Mutations in a minibinder against a Spo0A homolog

A phenylalanine in a target loop, surrounded by side chains from both binder helices, is the landmark of this site. The target is a stage 0 sporulation protein A homolog from Bacillota, possibly only part of the full protein, and the binder has 94 residues. All structures and binding effects described here, however plausible, are computed rather than measured.

Target: MRSNSVILLDSNQGTLEQLVSVIRESKDFQLLHAGEDGDAGIKALLSNKPDVILVSMFLKGTDGCAVIRAAKKTWADVKIIATGVANDDLIERAMREGASYYLVKPFSAETAIERLREQLKEKPIHKDSGIAKRQAVTVDEKISEIFISIGIPPHIKGYGYLREGIKMMMERPGLINRVTRELYPSIAKRFSTSASKVERAIRHAIEVAWNRGRIEAINAIFGARIYLGTEKPTNSEFMALVADKLILESMV

Starting binder: SEEEEEAQEIVEAAELLLAILDNLKKIVIYAVDEILSGQYAKEIEEKGGELSDEDRDKIVARYWNLKWKLFQILQRIFKSISKAIIKAADELLQ

Predicted complex (target, then binder):
Amino acid sequence: MRSNSVILLDSNQGTLEQLVSVIRESKDFQLLHAGEDGDAGIKALLSNKPDVILVSMFLKGTDGCAVIRAAKKTWADVKIIATGVANDDLIERAMREGASYYLVKPFSAETAIERLREQLKEKPIHKDSGIAKRQAVTVDEKISEIFISIGIPPHIKGYGYLREGIKMMMERPGLINRVTRELYPSIAKRFSTSASKVERAIRHAIEVAWNRGRIEAINAIFGARIYLGTEKPTNSEFMALVADKLILESMV
Amino acid sequence: SEEEEEAQEIVEAAELLLAILDNLKKIVIYAVDEILSGQYAKEIEEKGGELSDEDRDKIVARYWNLKWKLFQILQRIFKSISKAIIKAADELLQ
């Protein structure tokens, strides 16, 4: 019976002991090395190819980033779960060096082993495109949820134009100052149409949601009653408020 | 061992500081959003519902631009502090 080989690196002896116990009780893992020292971990991965590595971002000796870098340099297809606290800089460092997943502390040994199993089932060809595709799908899903809740029909032309415009504004906040001169033409280029048609279709989509009496849904999404009354939002206001909500959610 | 215990304590301290920093960042970001969204809503209400679309677009752009400049500054500050904590911890763990 083939077992998946694993290296476990963590500075916390209690965590290491629990991980080692769960791994040894498993029938699907063979433990190659467990320890708190990054230099010893690198020696271990150079001696025997691990299928997967669980590595803390902080280690005695060389750090977790150096271990990840050495592992990916030596074994391009190795799966790496980095572990650490919820901190954007640690997560960014881990992913940049080649980790495929970041497991946030605190975690149980049972959770960790399940994440290790999930990484070994995942096809390796999607690392770079998967990250970009996952972000776009996640943003698209969040935008779609907002549009469903406020009543913008998915079959009208303005739906796609709005989604693209919101995504562009999230990537380039300065576009709020150049909506007519740059945002609409950029959307129009993507959809092979004209900027004036983009503007009108977006305006129509917002009007559809507004006229369906979905003011309470709009206010609930934005967390304010800014648009209570007789005036629907402008195209710029609507796109900015949706983009603002999504960027804020990504930051917290 | 004593070396293992010391390394573990350094890691625990660094991780606590990074967790505190992350929570503080969230608190500040929410406060900026609340203040600026309230100011935007108040300005729209005070100037009345007869503002032209052009006037409304200028107001939203001003608050949007200010918010994102504040977020850029805050992101750089918190990233700088996070990097300093990580660097100090890594040096102590050498």

The binder covers two patches of the target, one around Phe58 and Asp88, the other running from Pro173 to Asp244 and Met251. Each variant mutates the running best, initially the starting binder.

1. K79E and A89R alter helix 2, where Lys79 forms a salt bridge with target Glu92 and Ala89 rests against target Phe58. Introduced into this binder, the pair is a predicted setback for binding. Neither new residue keeps a steady contact, and the pose shifts. Charge reversal facing Glu92 and crowding beside Phe58 are both plausible causes.

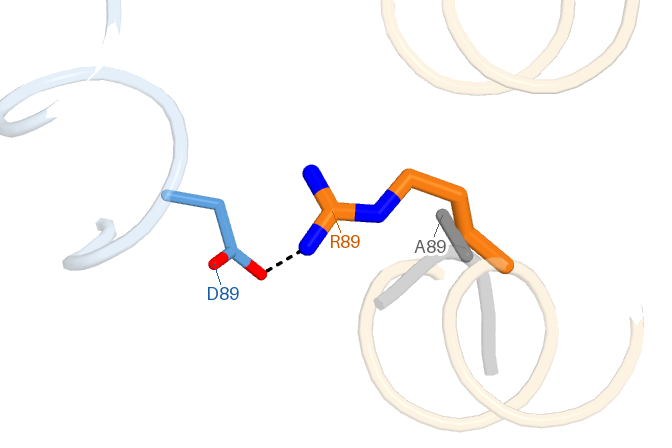
A89R near target Asp89, with the old binder laid onto the new pose; in close-ups the old side chain is gray, the new one orange and target residues blue. Here and below, any dashes link polar atoms that lie close in one sampled model; a bond that most other predictions lack is treated as absent in the text.

2. F71W and D90E replace helix 2 residues touching target Met251 and the like-charged target Asp63, respectively. The predicted call is that binding barely changes. Trp71 extends to target Ile247 and Leu248, while Glu90 reaches target Phe58 and pairs with target Arg93. Glu90 remains near Asp63, however, and binder Ile86 loses Arg93, which may offset the gains.

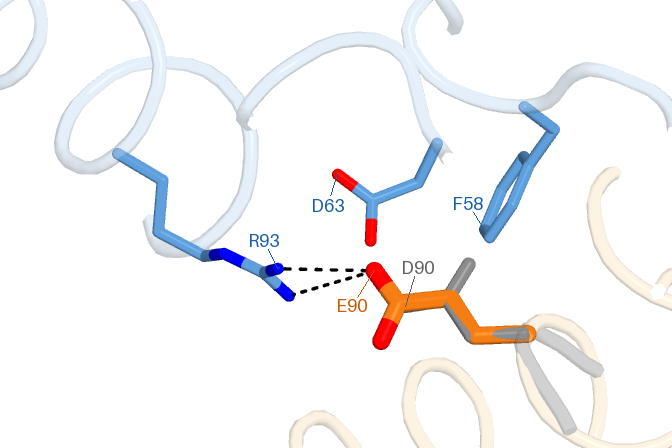
D90E with target Phe58, Asp63 and Arg93.

3. I29E changes a helix 1 residue that packs against target Met251. In this mutant, predicted binding is diminished. Glu29 still touches Met251, but binder Lys26 loses target Val252. A carboxylate probably suits this hydrophobic surface poorly.

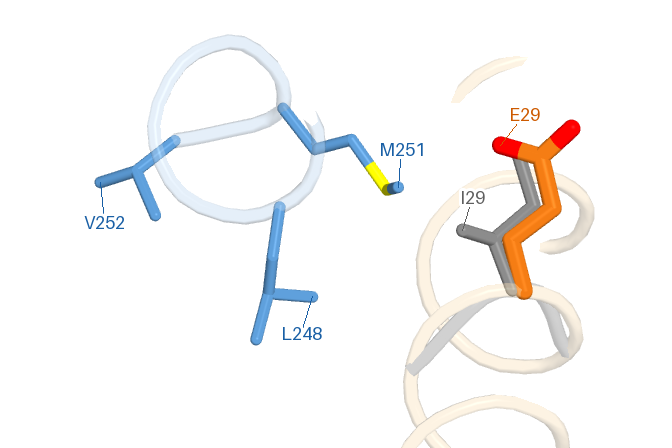
I29E with target Leu248, Met251 and Val252.

4. K87D reverses the charge of a helix 2 lysine with no steady target contact. Computationally, the variant binds comparably to the running best. Asp87 only grazes target Arg93, so the position appears peripheral.

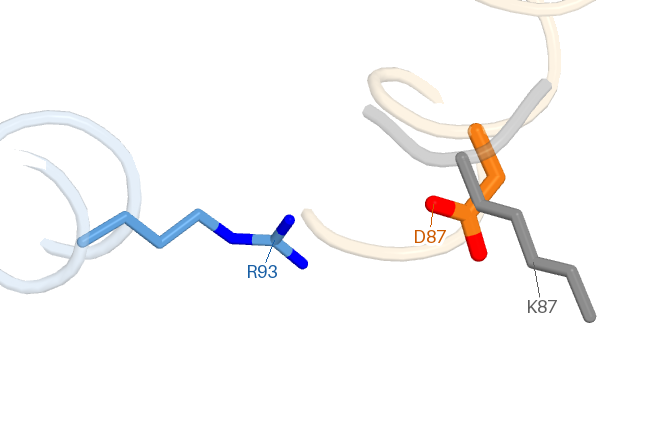
K87D with target Arg93.

5. E4D, W64H, W68H and D90K come together. Binder Glu4 and Asp90 lie near the target acids Glu36 and Asp63. Trp64 sits among target Met169, Pro173, Ile176 and Ala240, donating a hydrogen bond to the Pro173 backbone, and Trp68 covers Pro173 and Ile247. The prediction marks the set as probably neutral. His64 keeps the backbone bond, both histidines hydrogen-bond to target Asp244, and Asp4 and Lys90 form salt bridges with target Lys60 and Asp63. These polar gains may compensate for the smaller rings.

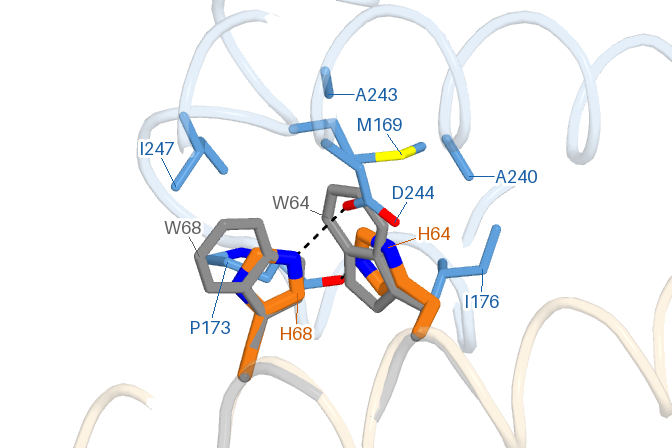
W64H and W68H with target Met169, Pro173, Ile176, Ala240, Asp244 and Ile247.

6. K26N and D33W alter helix 1, where Lys26 touches target Val252 and Asp33 lies against target Leu248, close to the like-charged Asp244. Introduced together, they are a predicted improvement for binding and are carried forward. Asn26 packs on target Met251, while Trp33 hydrogen-bonds to Asp244 and covers Ile247 and Leu248. Exchanging a repelled acid for a large ring with a hydrogen-bond donor is a likely explanation, although neither mutation is tested alone.

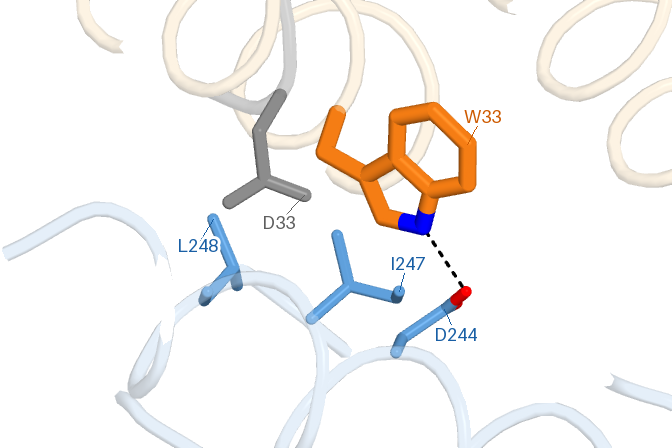
D33W with target Asp244, Ile247 and Leu248.

7. Y30M and L93T affect Tyr30, which packs on target Leu248 and Met251, and Leu93, which touches target Phe58 and shares a backbone hydrogen bond with target Gly61. The predicted call is little effect on binding. Met30 retains the tyrosine's partners, whereas Thr93 merely brushes the target loop. Neither original side chain seems essential.

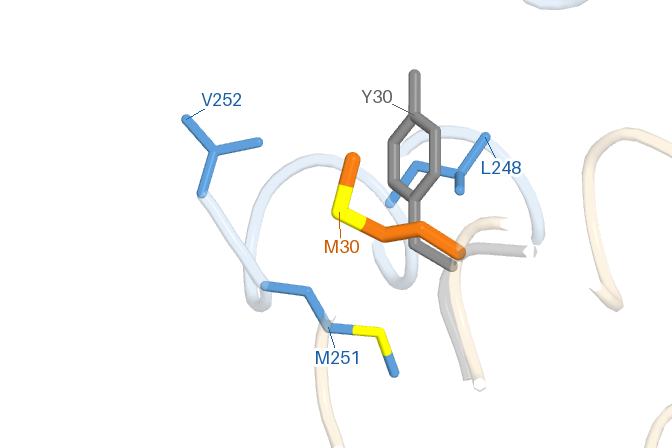
Y30M with target Leu248, Met251 and Val252.

8. Y30V and A61M change the same tyrosine and a helix 2 alanine touching target Ile176. In this mutant, predicted binding is preserved. Val30 still reaches target Leu248 and Met251, again suggesting that a ring is unnecessary. Met61 adds target Asn177 without evident benefit.

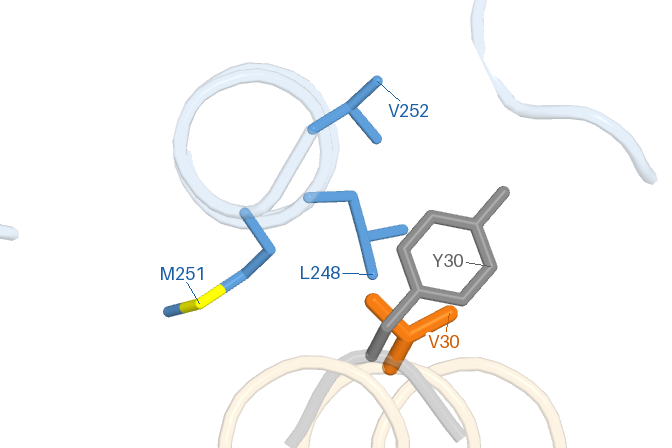
Y30V with target Leu248, Met251 and Val252.

9. N26Y and E45V replace, in helix 1, an asparagine against target Met251 and a glutamate with no steady contact. Computationally, the variant binds less favorably than the running best. Tyr26 keeps Met251 and hydrogen-bonds to target Asp88, but binder Tyr30 loses Met251, and Val45 stays clear of the target. The bulky ring may displace its neighbor, though the contacts do not settle the cause.

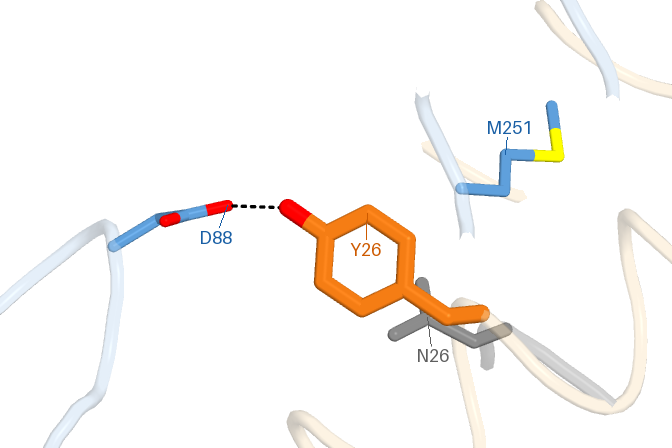
N26Y with target Asp88 and Met251.

10. D90E, now alone, lengthens the acid beside target Asp63. The prediction marks it as probably neutral. As in variant 2, Glu90 gains target Phe58 and a salt bridge with target Arg93, while binder Ile86 loses Arg93. The persisting like charge may again limit the benefit.

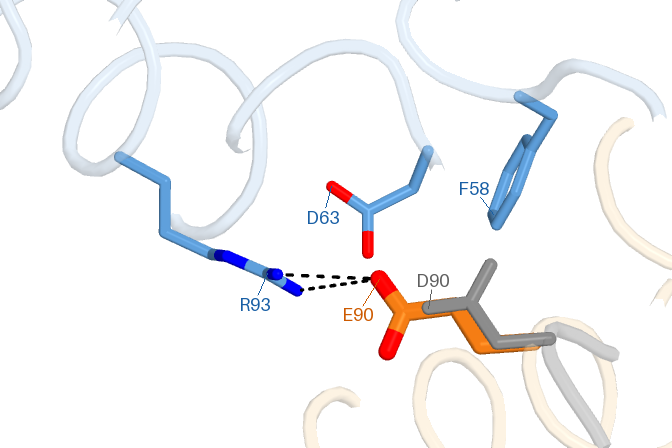
D90E with target Phe58, Asp63 and Arg93.

11. Y40W, D57S, W64F and N65S replace residues that hydrogen-bond to target Glu237, Thr234, the Pro173 backbone and Asn177, respectively. Introduced into this binder, the set is a predicted setback. All these bonds disappear, although Trp40 finds target Leu241 and Phe64 keeps much of the earlier packing. Unlike tryptophan or histidine, phenylalanine has no ring NH to offer Pro173, but its share of the loss cannot be separated.

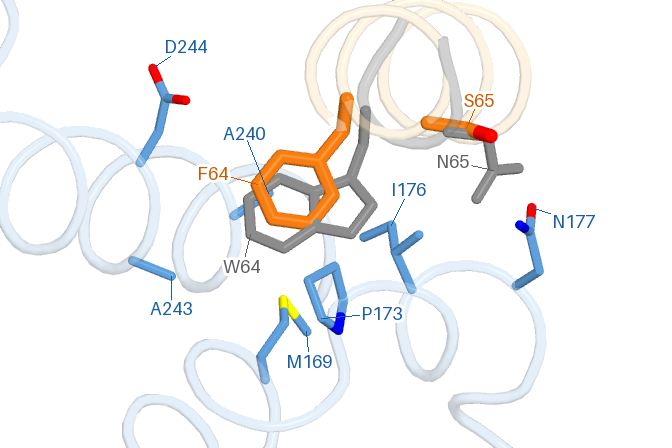
W64F and N65S with target Met169, Pro173, Ile176, Asn177, Ala240 and Asp244.

12. K25N changes the helix 1 lysine that forms a salt bridge with target Asp88. The predicted call is sharply reduced binding. Asn25 has no steady contact, the pose shifts, and binder Glu4 and Gln8 lose their partners. The long, positive side chain probably helps hold the whole helix in register.

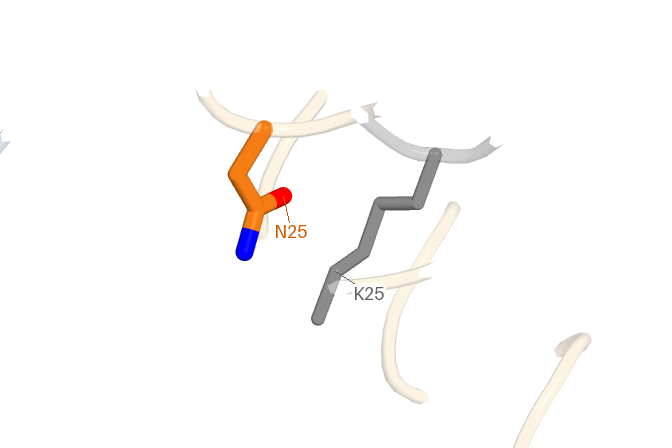
K25N, with the old binder laid onto the new pose and no target residue close enough to draw.

13. A41M and L93A affect Ala41, against target Ile226 and Tyr227, and Leu93, beside target Phe58 and Gly61. In this mutant, predicted binding is maintained. Met41 lies along target Ala224, Arg225 and Ile226, while Ala93 makes no steady contact. As in variant 7, the leucine appears dispensable.

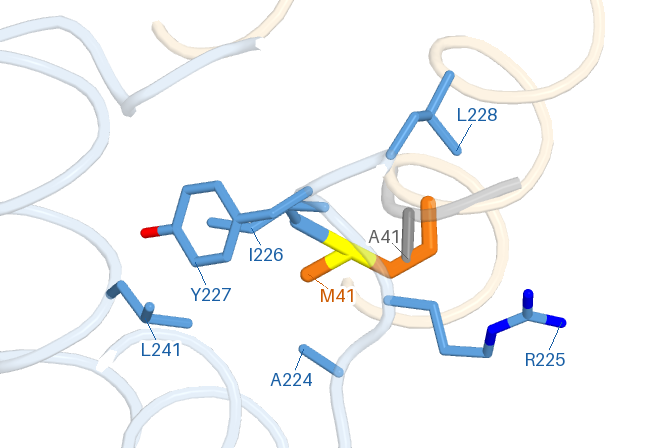
A41M with target Ala224, Arg225, Ile226 and Tyr227.

14. D22Q replaces a helix 1 aspartate close to the like-charged target Asp88. Computationally, the variant binds more favorably than the running best, and it is carried forward. Gln22 packs on target Asn87 and hydrogen-bonds to both the side chain and backbone of Asp88. The longer, neutral amide apparently turns repulsion into attraction, one helical turn from binder Lys25.

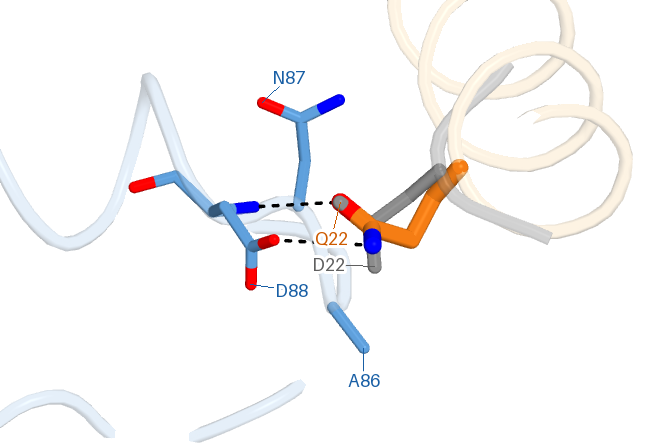
D22Q with target Ala86, Asn87 and Asp88.

15. W68K changes the helix 2 tryptophan covering target Met170, Pro173 and Ile247. The prediction marks the variant as probably a worse binder. Lys68 only skims Pro173, and binder Trp33 loses Ile247. Since histidine was tolerated in variant 5, this surface seems to favor a flat ring over a flexible, charged chain.

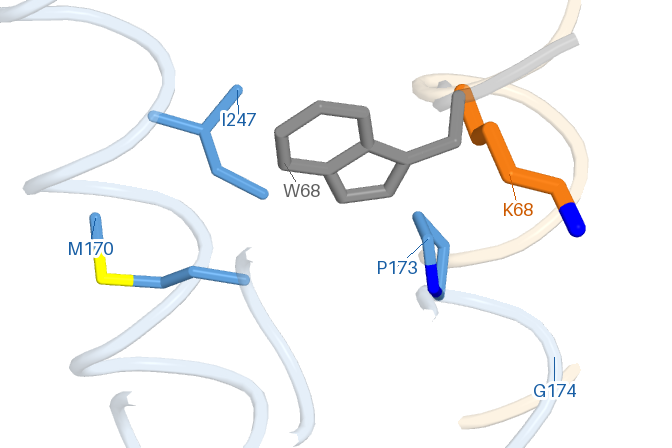
W68K with target Met170, Pro173, Gly174 and Ile247.

16. Q22S, I29Y, I44G and D90N are combined. Gln22 hydrogen-bonds to target Asp88, Ile29 packs on target Met251, Ile44 grazes target Glu237, and Asp90 adjoins target Asp63. Introduced together, they are a large predicted setback. Ser22 loses the Asp88 bonds, Tyr29 spreads onto target Leu248 as binder Asn26 and Tyr30 lose Met251, and Gly44 makes no steady contact. Asn90 hydrogen-bonds to Asp63. Losing the glutamine probably matters, given variant 14, but crowding by tyrosine and helix weakening by glycine may contribute.

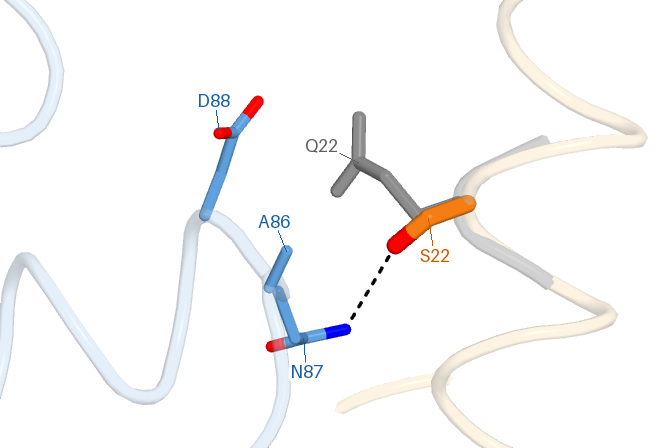
Q22S with target Ala86, Asn87 and Asp88.

17. Y30E, Y40F, D90N and Q94R are combined. Tyr30 packs on target Leu248 and Met251, Tyr40 hydrogen-bonds to target Glu237, Asp90 adjoins target Asp63, and the terminal Gln94 brushes target Gly61. The predicted call is enhanced binding, and the set is carried forward. Glu30 keeps only Met251, Phe40 touches Glu237 without the bond, and Arg94 remains marginal. Asn90 packs on target Phe58 and trades repulsion from Asp63 for a hydrogen bond. This is the clearest chemical gain, but it is never isolated and also occurs in variant 16.

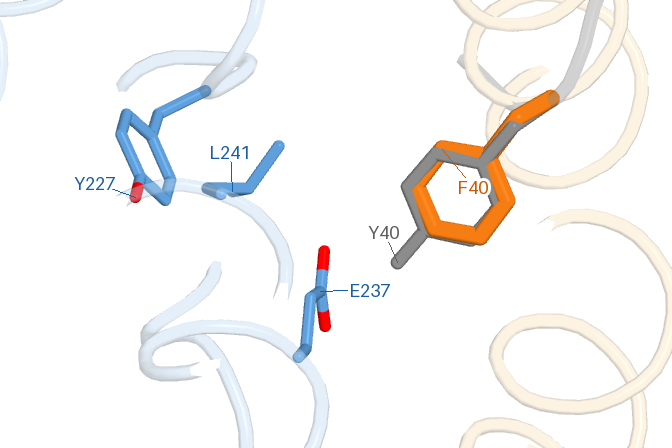
Y40F with target Tyr227, Glu237 and Leu241.

Variant 17 is the best design overall. It carries D22Q, K26N, Y30E, D33W, Y40F, D90N and Q94R, and is predicted to bind far better than the starting binder, with a confidently modelled interface.

Final binder: SEEEEEAQEIVEAAELLLAILQNLKNIVIEAVWEILSGQFAKEIEEKGGELSDEDRDKIVARYWNLKWKLFQILQRIFKSISKAIIKAANELLR

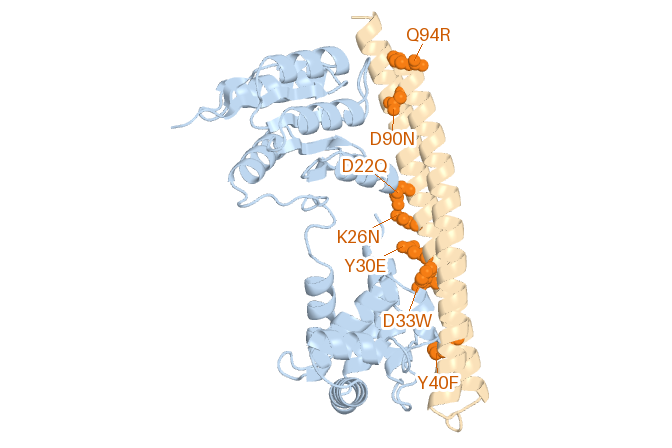
The final complex, with the target pale blue, the binder pale orange and side chains that differ from the start as orange spheres.

The predictions favor a binder that complements the target's acids while covering its hydrophobic surfaces. Target Asp88 is best served by Lys25 and Gln22, the clearest evidence from single mutations. With less certainty, they favor Trp33 at target Asp244, Asn90 at target Asp63 and Lys79 at target Glu92.

Around target Pro173, they favor rings at binder positions 64 and 68, with an NH donor at 64. Target Met251 suits a hydrophobic residue such as Ile29. Target Phe58 stays enclosed by the binder's nonpolar Val11, Ala14, Leu18, Ile86 and Ala89, although most of these go untested. Binder positions 30, 87 and 93 appear tolerant.

The predictions disfavor shortening Lys25, an acid at 22 or 29, and lysine at 68. Bulky residues at 26, 29 or 89, and stripping several hydrogen bonds at once, also warrant caution, though that evidence comes only from combined mutations.